# Editing an antibody against a Micrococcus PqqD family protein

The target, a PqqD family protein from Micrococcus: MTSAELWTVSPTCAWVEIPQDNDVVVMSFADHQPLTLSPVGALIWSVLVEDRTSDESMLDPPLTPLSTGQIITEVAARVCEQPETVSDGVTAFLEQLERAGILSRSAPE

The starting antibody Fv: VH: QVQLQQPGAELVKPGASVKLSCKASGYTNTNLDTNWVKQRPGQGLEWIGNIVSNDGFIHYNEKFKNKATLTVDTSSSTAYMQLSSLTSDDSAVYYCANNENGVLYWGQGTLVTVSA VL: DIVMTQAAPSVPVTPGESVSISCRSSKSFVDRNRETRLYWFLQRPGQSPQLLIYRVSDRFSGVPDRFSGSGSGTAFTLRISRVEAEDVGVYYCLQEGYLHNTFGAGTKLELK

Predicted starting complex, target first:
Amino acid sequence: MTSAELWTVSPTCAWVEIPQDNDVVVMSFADHQPLTLSPVGALIWSVLVEDRTSDESMLDPPLTPLSTGQIITEVAARVCEQPETVSDGVTAFLEQLERAGILSRSAPE
Amino acid sequence: QVQLQQPGAELVKPGASVKLSCKASGYTNTNLDTNWVKQRPGQGLEWIGNIVSNDGFIHYNEKFKNKATLTVDTSSSTAYMQLSSLTSDDSAVYYCANNENGVLYWGQGTLVTVSA
Amino acid sequence: DIVMTQAAPSVPVTPGESVSISCRSSKSFVDRNRETRLYWFLQRPGQSPQLLIYRVSDRFSGVPDRFSGSGSGTAFTLRISRVEAEDVGVYYCLQEGYLHNTFGAGTKLELK
């Protein structure tokens, strides 16, 4: 079947999770300006970085890339909605972060 | 202390568009989460959508997806809502309400009157 | 697709009485990732809405302690003890989701 492009977090970005509200702040080293994600943005971000176990690094080890479809499926499950309900929003968010240099897309190797 | 400034009124003709503004001041963080709410005379509150300035995430009530367009100008801390193809059903007060850390702060509303 | 129902469109009250206003959601929006975001607002005649309660039960700064919020799952209540004349107006609940926000239709508090 058609291979799907995979999303990865840019190596030039760092982030921190703020536990009291589960907020996420992302910073691009090229931009030097912090970006606080919206609540749904923070949820999508948690899907992108979920398997991290580091508690000390600004830049953690490489994450397993995910396809748009995998991200949509997981987000829909967490908000208890159908994939169709979140598809457009998730896609637009990922593309916006790609334009900002926070995410990149690549074909599977 | 969060304060939101909206123009008091707009008079527009059927079929035209109008762009409503919501200028924020007094914010303790840089992330504006601006919500827009419609209230027809004598009726309840109806959520239109929101825009988050930092990541530009936009959510629309499906009812308004083809009526309203939300934007934000972060340099001026101003959110905008454009209403298109106006009809008499669009005559209402339109509030902005900014969410800061789970607390909603309301503007005073803009009365939009659509009249031939 | 959450619907918020305030079954009573109006509630008559005598000053000094206590009253409860109900709000029900069509499905649970309990969120393991953050506090349940259920709001109560008062809109007095000719004014913009003003926040009373957020996160189900947290009173906003300056709101008298005679206002209290409670509930969980799909059922939420605003209680007003010792109602005063200035409490008349329309009370709205609002559900904040990740994707969409939804108001109840409102409950008008009226003096008898």
């Amino acid at each position: 079947m058609t291979s799907a492009e995979l999303w990865t977090v840019s190596p030039t970005c760092a982030w921190v999770e703020i536990p009291q509200d589960n907020d996420v702040v992302v910073m691009s080293f090229a931009d030097h300006q912090p970006l606080t994600l919206s609540p749904v943005g923070a949820l999508i971000w948690s899907v992108l970085v979920e398997d991290r176990t580091s508690d000390e690094s600004m830049l953690d080890p490489p994450l397993t890339p995910l396809s748009t479809g995998q991200i949509i499926t997981e987000v829909a499950a967490r908000v208890c909605e159908q994939p169709e309900t979140v598809s457009d929003g998730v896609t637009a968010f990922l593309e916006q972060l790609e334009r900002a240099g926070i995410l990149s897309r690549s074909a599977p190797e | 202390q969060v304060q939101l400034q909206q123009p008091g009124a707009e008079l527009v003709k059927p079929g035209a568009s109008v762009k409503l503004s919501c200028k924020a001041s007094g914010y303790t963080n840089t992330n504006l989460d601006t919500n827009w709410v419609k209230q027809r005379p004598g009726q309840g509150l109806e959520w239109i959508g929101n825009i988050v300035s930092n990541d530009g995430f936009i959510h629309y009530n499906e009812k308004f997806k083809n009526k309203a367009t939300l934007t934000v100008d972060t340099s001026s801390s101003t959110a905008y809502m454009q209403l298109s193809s106006l009809t008499s059903d669009d005559s209402a007060v339109y509030y902005c309400a900014n969410n800061e850390n789970g607390v909603l702060y309301w503007g005073q509303g803009t009365l939009v009157t659509v009249s031939a | 697709d959450i619907v918020m129902t305030q079954a009573a469109p109006s509630v008559p009250v005598t000053p000094g009485e206590s009253v409860s206003i109900s709000c029900r959601s069509s499905k649970s929006f309990v969120d393991r990732n953050r506090e349940t975001r259920l709001y109560w607002f008062l809109q007095r005649p000719g004014q913009s809405p003003q926040l009373l309660i957020y996160r189900v039960s947290d009173r906003f700064s300056g709101v008298p302690d005679r206002f209290s919020g409670s509930g969980s799952g799909t059922a939420f209540t605003l209680r007003i003890s010792r109602v005063e004349a200035e409490d008349v107006g329309v009370y709205y609940c609002l559900q904040e989701g990740y994707l969409h926000n939804t108001f109840g239709a409102g409950t008008k508090l009226e003096l008898k």

The site combines a target loop running from Gln33 to Ser38 with a largely hydrophobic helical surface that includes Pro39, Val40, Leu43, Ile44, Val79, Val86 and Phe93. At the start, CDR-H1 and CDR-H2 meet the loop, and CDR-H2 and CDR-L3 lie against the helices.

Numbering is sequential along each chain. Antibody residues are marked heavy or light, and unmarked residues belong to the target. All structures and binding outcomes here are computed, and none has been measured. The starting antibody is the current lead until a design replaces it.

## The heavy chain along the Leu35 to Ser38 loop

Design 1 puts tyrosine in place of heavy Asn31 and histidine in place of heavy Asn54, and computed binding stays about level. Both asparagines give up hydrogen bonds to the Thr36 backbone. The tyrosine packs against Thr36, Leu37 and Ser38, while the histidine only grazes Gln96. Light-chain contacts appear at Gln20 and Asp23, but heavy Asp55 loses its bond to the Ser38 backbone. Gains and losses may cancel, and neither edit is kept.

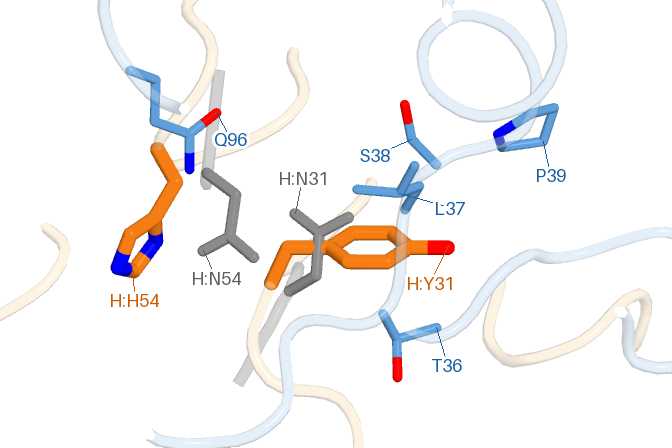
Heavy Tyr31 and His54 near Thr36, Leu37, Ser38 and Gln96, with the old binder overlaid on the new pose, old side chains gray, new ones orange and target residues blue. These views use one predicted model apiece and draw its polar contacts as dashes; some don't hold up in repeat predictions, and the text doesn't count them.

With tryptophan in place of heavy Asp55, design 2 is predicted to bind worse. The aspartate hydrogen bonds to both the side chain and backbone of Ser38 while resting against Leu37 and Phe93. A bulky indole probably cannot reproduce that arrangement, though no reliable pose emerges to confirm it.

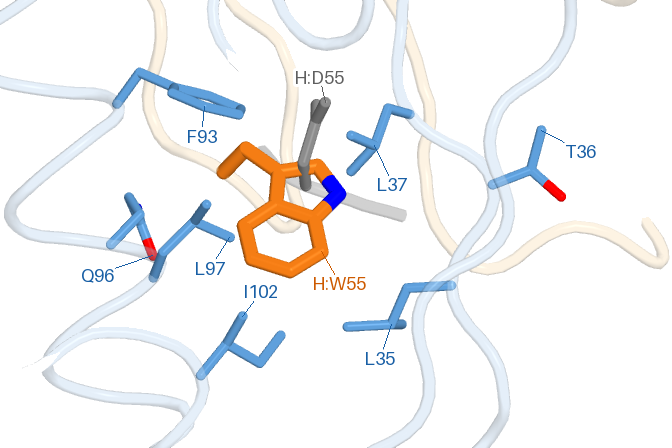
Tryptophan in place of heavy Asp55, near Leu37, Phe93 and Gln96.

Design 3 tries valine in place of heavy Asp55, and computed binding goes down. Its pose is also uncertain. Valine is compact but its side chain cannot hydrogen bond, which suggests that bulk is not the only problem here.

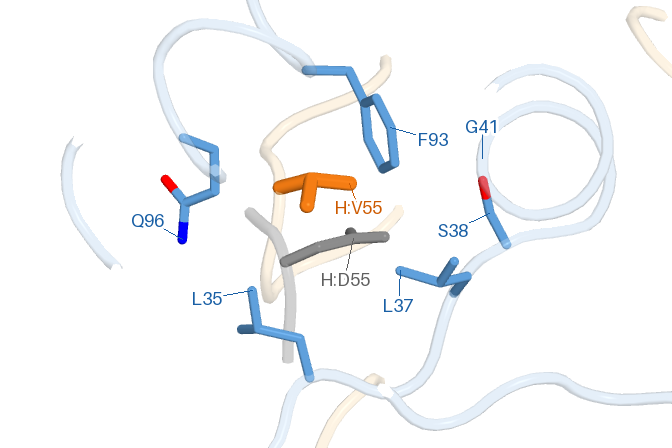
Valine in place of heavy Asp55, near Leu37, Ser38 and Phe93.

Glycine in place of heavy Asn54, in design 4, is predicted to boost binding. The asparagine's packing on Leu35 and bond to Thr36 give way to faint contacts, while heavy Asp55 gains packing against Ser38. Removing the side chain may let its neighbour settle better. This becomes the current lead.

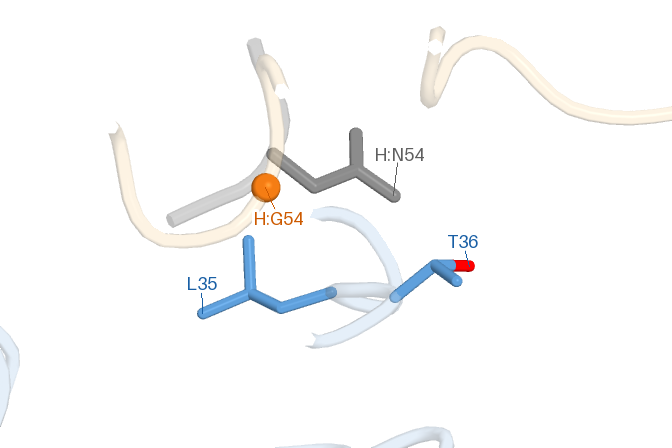
Glycine in place of heavy Asn54, beside Leu35 and Thr36.

## CDR-L1 and the CDR-H2 turn

Design 5 has valine in place of light Glu35 and scores about even with the current lead. Packing on Gln20 is traded for a hydrogen bond from the valine's backbone to Asn22, and light Leu99 picks up Val40. The exchange appears neutral, so the glutamate stays.

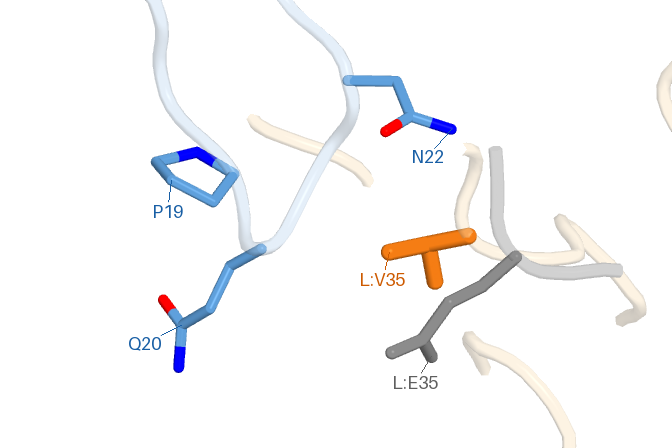
Valine in place of light Glu35, near Pro19, Gln20 and Asn22.

In design 6, asparagine returns in place of heavy Gly54 and proline goes in place of heavy Phe57. Computed binding drops sharply, leaving no dependable pose. The phenylalanine covers Val40, Gly41, Ile44, Gly89 and Phe93, a surface proline is unlikely to fill. Because the glycine is also undone, the loss cannot be assigned to one edit.

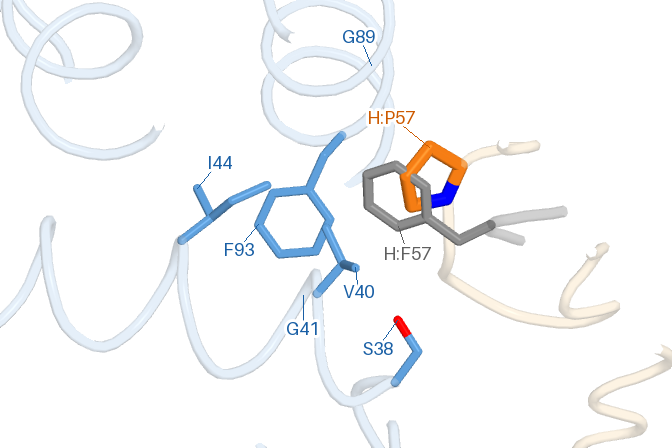
Proline in place of heavy Phe57, near Val40, Ile44, Gly89 and Phe93.

Design 7, with glutamate in place of heavy Asp55, is predicted to bind better. The carboxylate keeps the Ser38 hydrogen bonds, and packing on Leu37, Ser38 and Phe93 persists. Heavy Asn29 now packs against Thr36 and bonds to its backbone. The extra methylene may hold Ser38 at a distance that lets CDR-H1 engage too. The current lead now carries heavy Gly54 and Glu55.

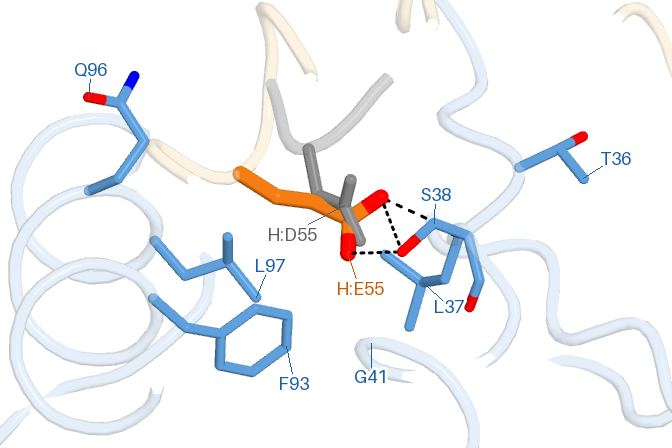
Glutamate in place of heavy Asp55, near Thr36, Leu37, Ser38 and Phe93.

Computed binding goes up in design 8, which has alanine in place of heavy Gly54. Glycine only brushes Leu35, Gln96 and Leu97, whereas the methyl group packs against Leu35. It seems to supply hydrophobic contact while taking less room than asparagine. The alanine joins the current lead.

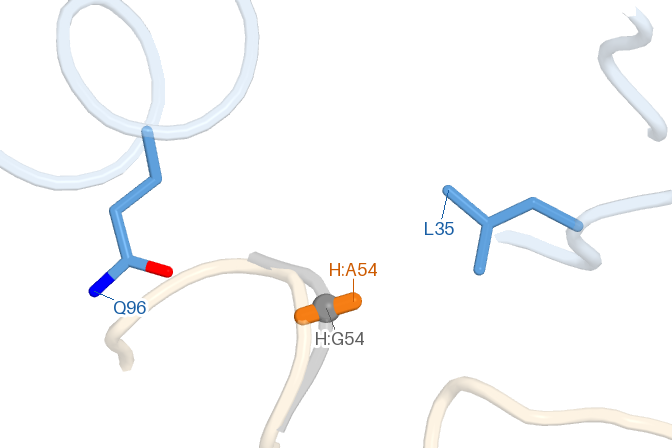
Alanine in place of heavy Gly54, beside Leu35 and Gln96.

Design 9 places isoleucine at heavy Glu55 and scores far below the current lead, with no trustworthy pose. Hydrophobic neighbours such as Leu37 and Phe93 might seem to suit it, but it has no polar group to replace the carboxylate at Ser38.

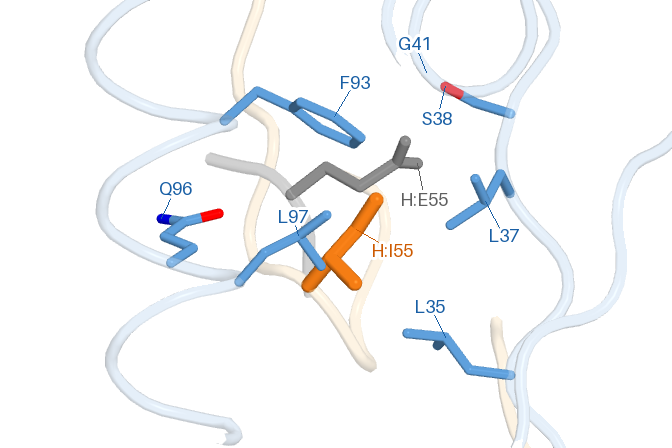
Isoleucine in place of heavy Glu55, near Leu37, Ser38 and Phe93.

Design 10 combines alanine in place of heavy Ser53 with lysine in place of light Arg32, and predicted binding is essentially unchanged. Like the serine, the alanine only skims Gln96. The arginine sits near the like-charged Arg78, while the lysine makes no lasting contact. Heavy Thr30 gains a bond to the Pro34 backbone as heavy Asn29 loses its bond to Thr36. Neither edit is carried forward.

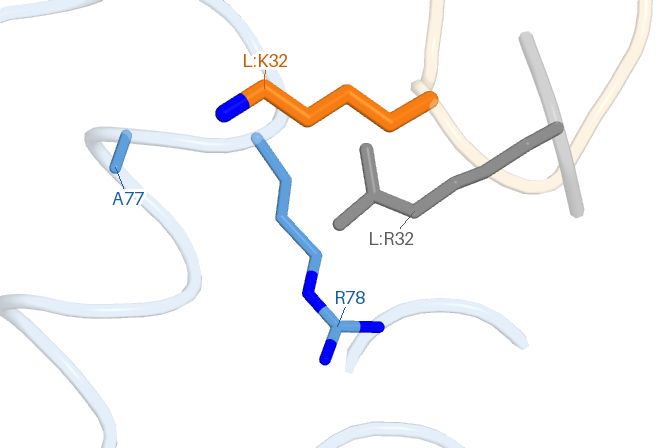
Lysine in place of light Arg32, near Ala77 and Arg78.

## Around Ser38 and the adjoining helices

Serine in place of heavy Glu55 and alanine in place of heavy Gly56, together in design 11, are predicted to diminish binding greatly. The pose is unresolved. Serine may be too short to reach Ser38, and a methyl at heavy position 56, close to Ala92 and Gln96, could strain the turn. Their effects cannot be separated.

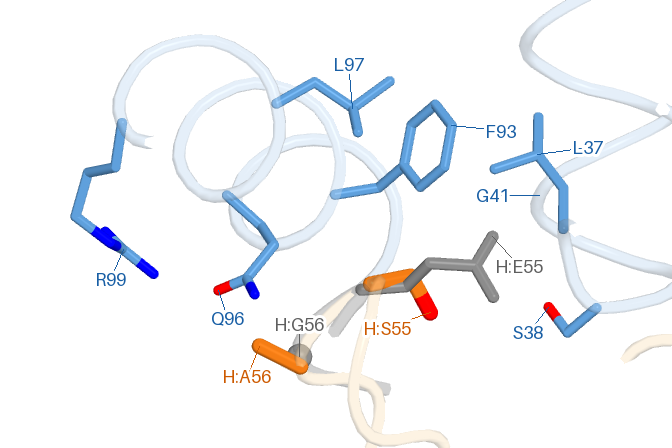
Heavy Ser55 and Ala56 in place of glutamate and glycine, near Ser38, Phe93 and Gln96.

With tryptophan in place of heavy Glu55 and glutamine in place of light Glu35, design 12 is predicted to bind far worse. Glutamine removes a negative charge near Asp21, but no credible pose shows whether that helps. Design 2 makes the tryptophan the likelier cause.

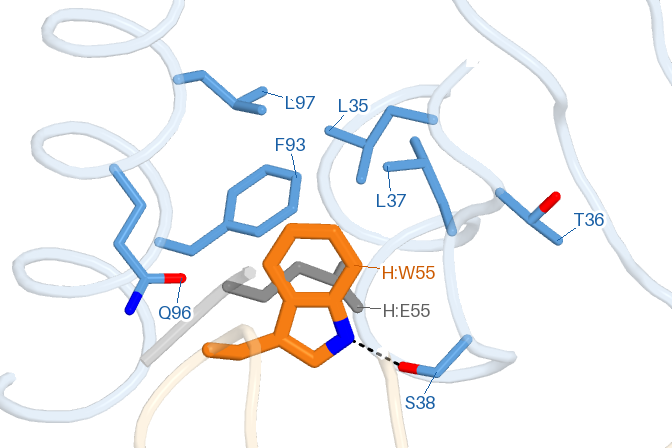
Tryptophan in place of heavy Glu55, near Leu37, Ser38 and Phe93.

Design 13 restores aspartate in place of heavy Glu55, and computed binding falls steeply. The Ser38 hydrogen bonds and Phe93 contact survive, but packing on Leu37 and Ser38 goes. Heavy Asn29 leaves Thr36 and light Arg34 leaves Pro39, and new bonds to Gln96 and Asp21 do not compensate. The shorter side chain appears to shift the wider interface, perhaps at greater cost now that heavy Ala54 is its neighbour.

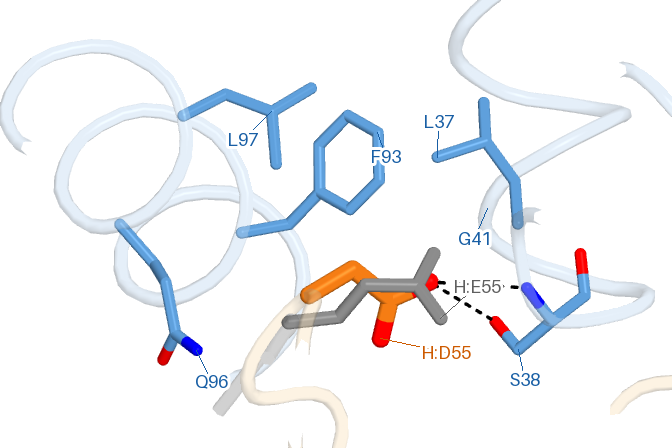
Aspartate in place of heavy Glu55, near Leu37, Ser38 and Phe93.

Methionine in place of light Tyr98 leaves computed binding about the same in design 14. It covers Pro39, Val40, Leu43 and Val79 just as tyrosine does, and heavy Thr30 gains contact with Gln33. This patch seems to need hydrophobic bulk more than an aromatic ring. The current lead keeps its tyrosine.

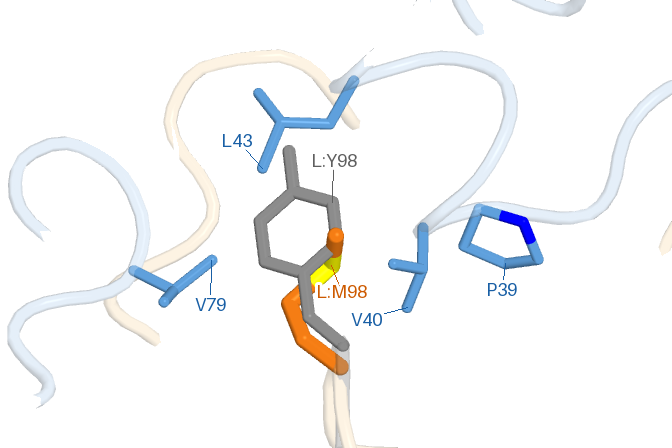
Methionine in place of light Tyr98, against Pro39, Val40, Leu43 and Val79.

Design 15, with proline in place of heavy Glu55, scores well below the current lead, by a large margin, and cannot be placed with confidence. Proline removes the carboxylate and restricts the backbone, either of which could disrupt the hold on Ser38.

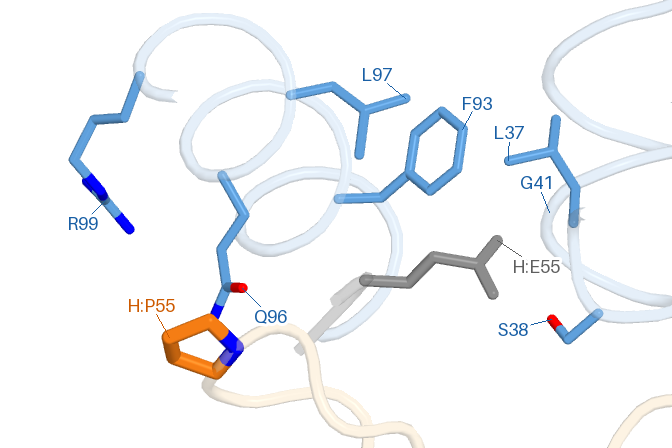
Proline in place of heavy Glu55, overlaid on the earlier design's pose near Leu37, Ser38 and Phe93.

Design 16 pairs tryptophan in place of heavy Phe57 with tyrosine in place of light Arg32, and computed binding rises. The indole keeps Val40, Ile44 and Gly89 and reaches Val90, giving up Gly41 and Phe93. The tyrosine packs against Leu43 and Arg78 where two positive charges previously sat close together, and light Leu99 gains packing on Val86. Either edit could account for the gain, and both enter the current lead.

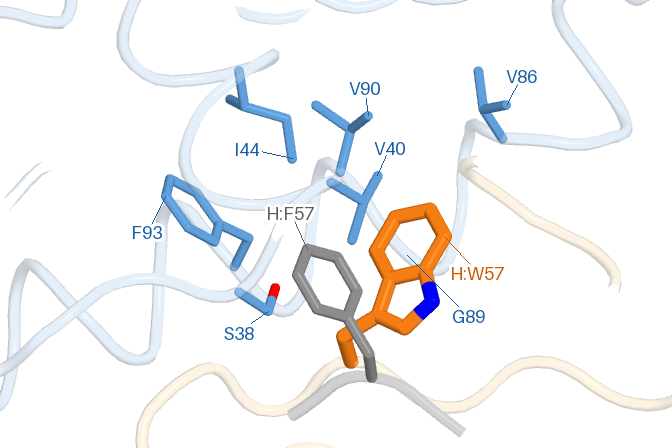
Tryptophan in place of heavy Phe57, near Val40, Ile44, Gly89 and Val90.

Phenylalanine in place of light Leu99, in design 17, is predicted to diminish binding. The ring adds Val40 and Val79 to the leucine's contacts with Glu81 and Val86, but heavy Val52 loses Ser38. The added bulk may nudge the heavy chain out of position, so the leucine stays.

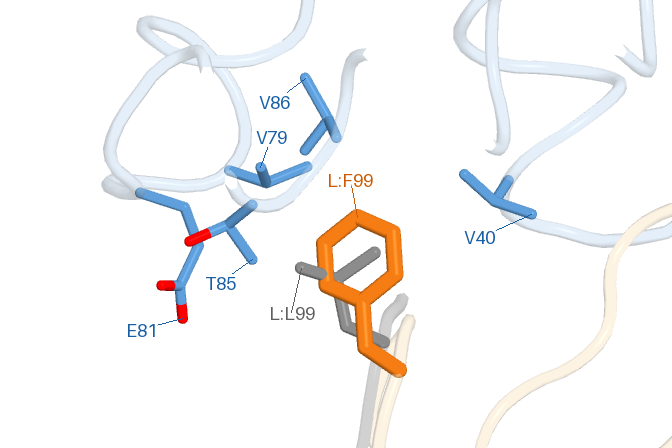
Phenylalanine in place of light Leu99, near Val40, Val79, Glu81 and Val86.

Design 18 has asparagine in place of heavy Glu55 and is predicted to bind much worse, without a reliable pose. An amide can hydrogen bond, but this one is shorter than glutamate and uncharged, which probably makes it a poor partner for Ser38.

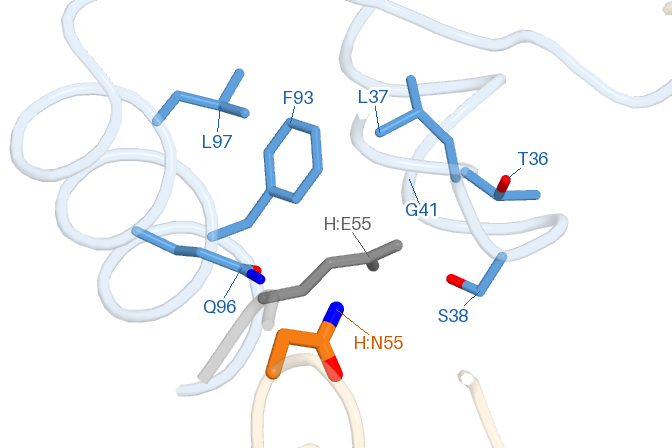
Asparagine in place of heavy Glu55, near Leu37, Ser38 and Phe93.

## What the target wants from a binder

Design 16 is the best overall, carrying heavy Ala54, Glu55 and Trp57 and light Tyr32. It is predicted to bind far better than the starting antibody, with a confidently modelled interface.

Its sequence: VH: QVQLQQPGAELVKPGASVKLSCKASGYTNTNLDTNWVKQRPGQGLEWIGNIVSAEGWIHYNEKFKNKATLTVDTSSSTAYMQLSSLTSDDSAVYYCANNENGVLYWGQGTLVTVSA VL: DIVMTQAAPSVPVTPGESVSISCRSSKSFVDYNRETRLYWFLQRPGQSPQLLIYRVSDRFSGVPDRFSGSGSGTAFTLRISRVEAEDVGVYYCLQEGYLHNTFGAGTKLELK

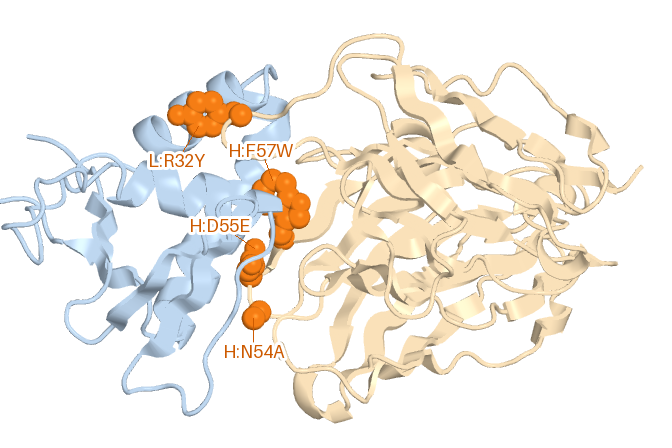
The final complex, with the target pale blue, the binder pale orange and side chains that differ from the start as orange spheres.

The predictions favor, above all, glutamate at heavy position 55, hydrogen bonding to Ser38 and packing against Leu37 and Phe93. Beside it they favor a small residue at heavy position 54, preferably alanine against Leu35. Heavy Asn29 and Asn31 complete the hold on this loop through the Thr36 backbone.

On the helices, the predictions favor an aromatic residue at heavy position 57 over Val40 and Ile44, and a sizeable hydrophobic one, tyrosine or methionine, at light position 98. Heavy Trp57 and light Tyr32, which packs against Leu43 and Arg78, are supported only as a pair. Light position 35 tolerates valine as well as glutamate.

They disfavor removing or shortening the carboxylate side chain at heavy position 55, enlarging light Leu99 to phenylalanine, and combining heavy Pro57 with Asn54. Added contacts do not reliably raise computed binding, particularly when they come at the expense of those at Ser38.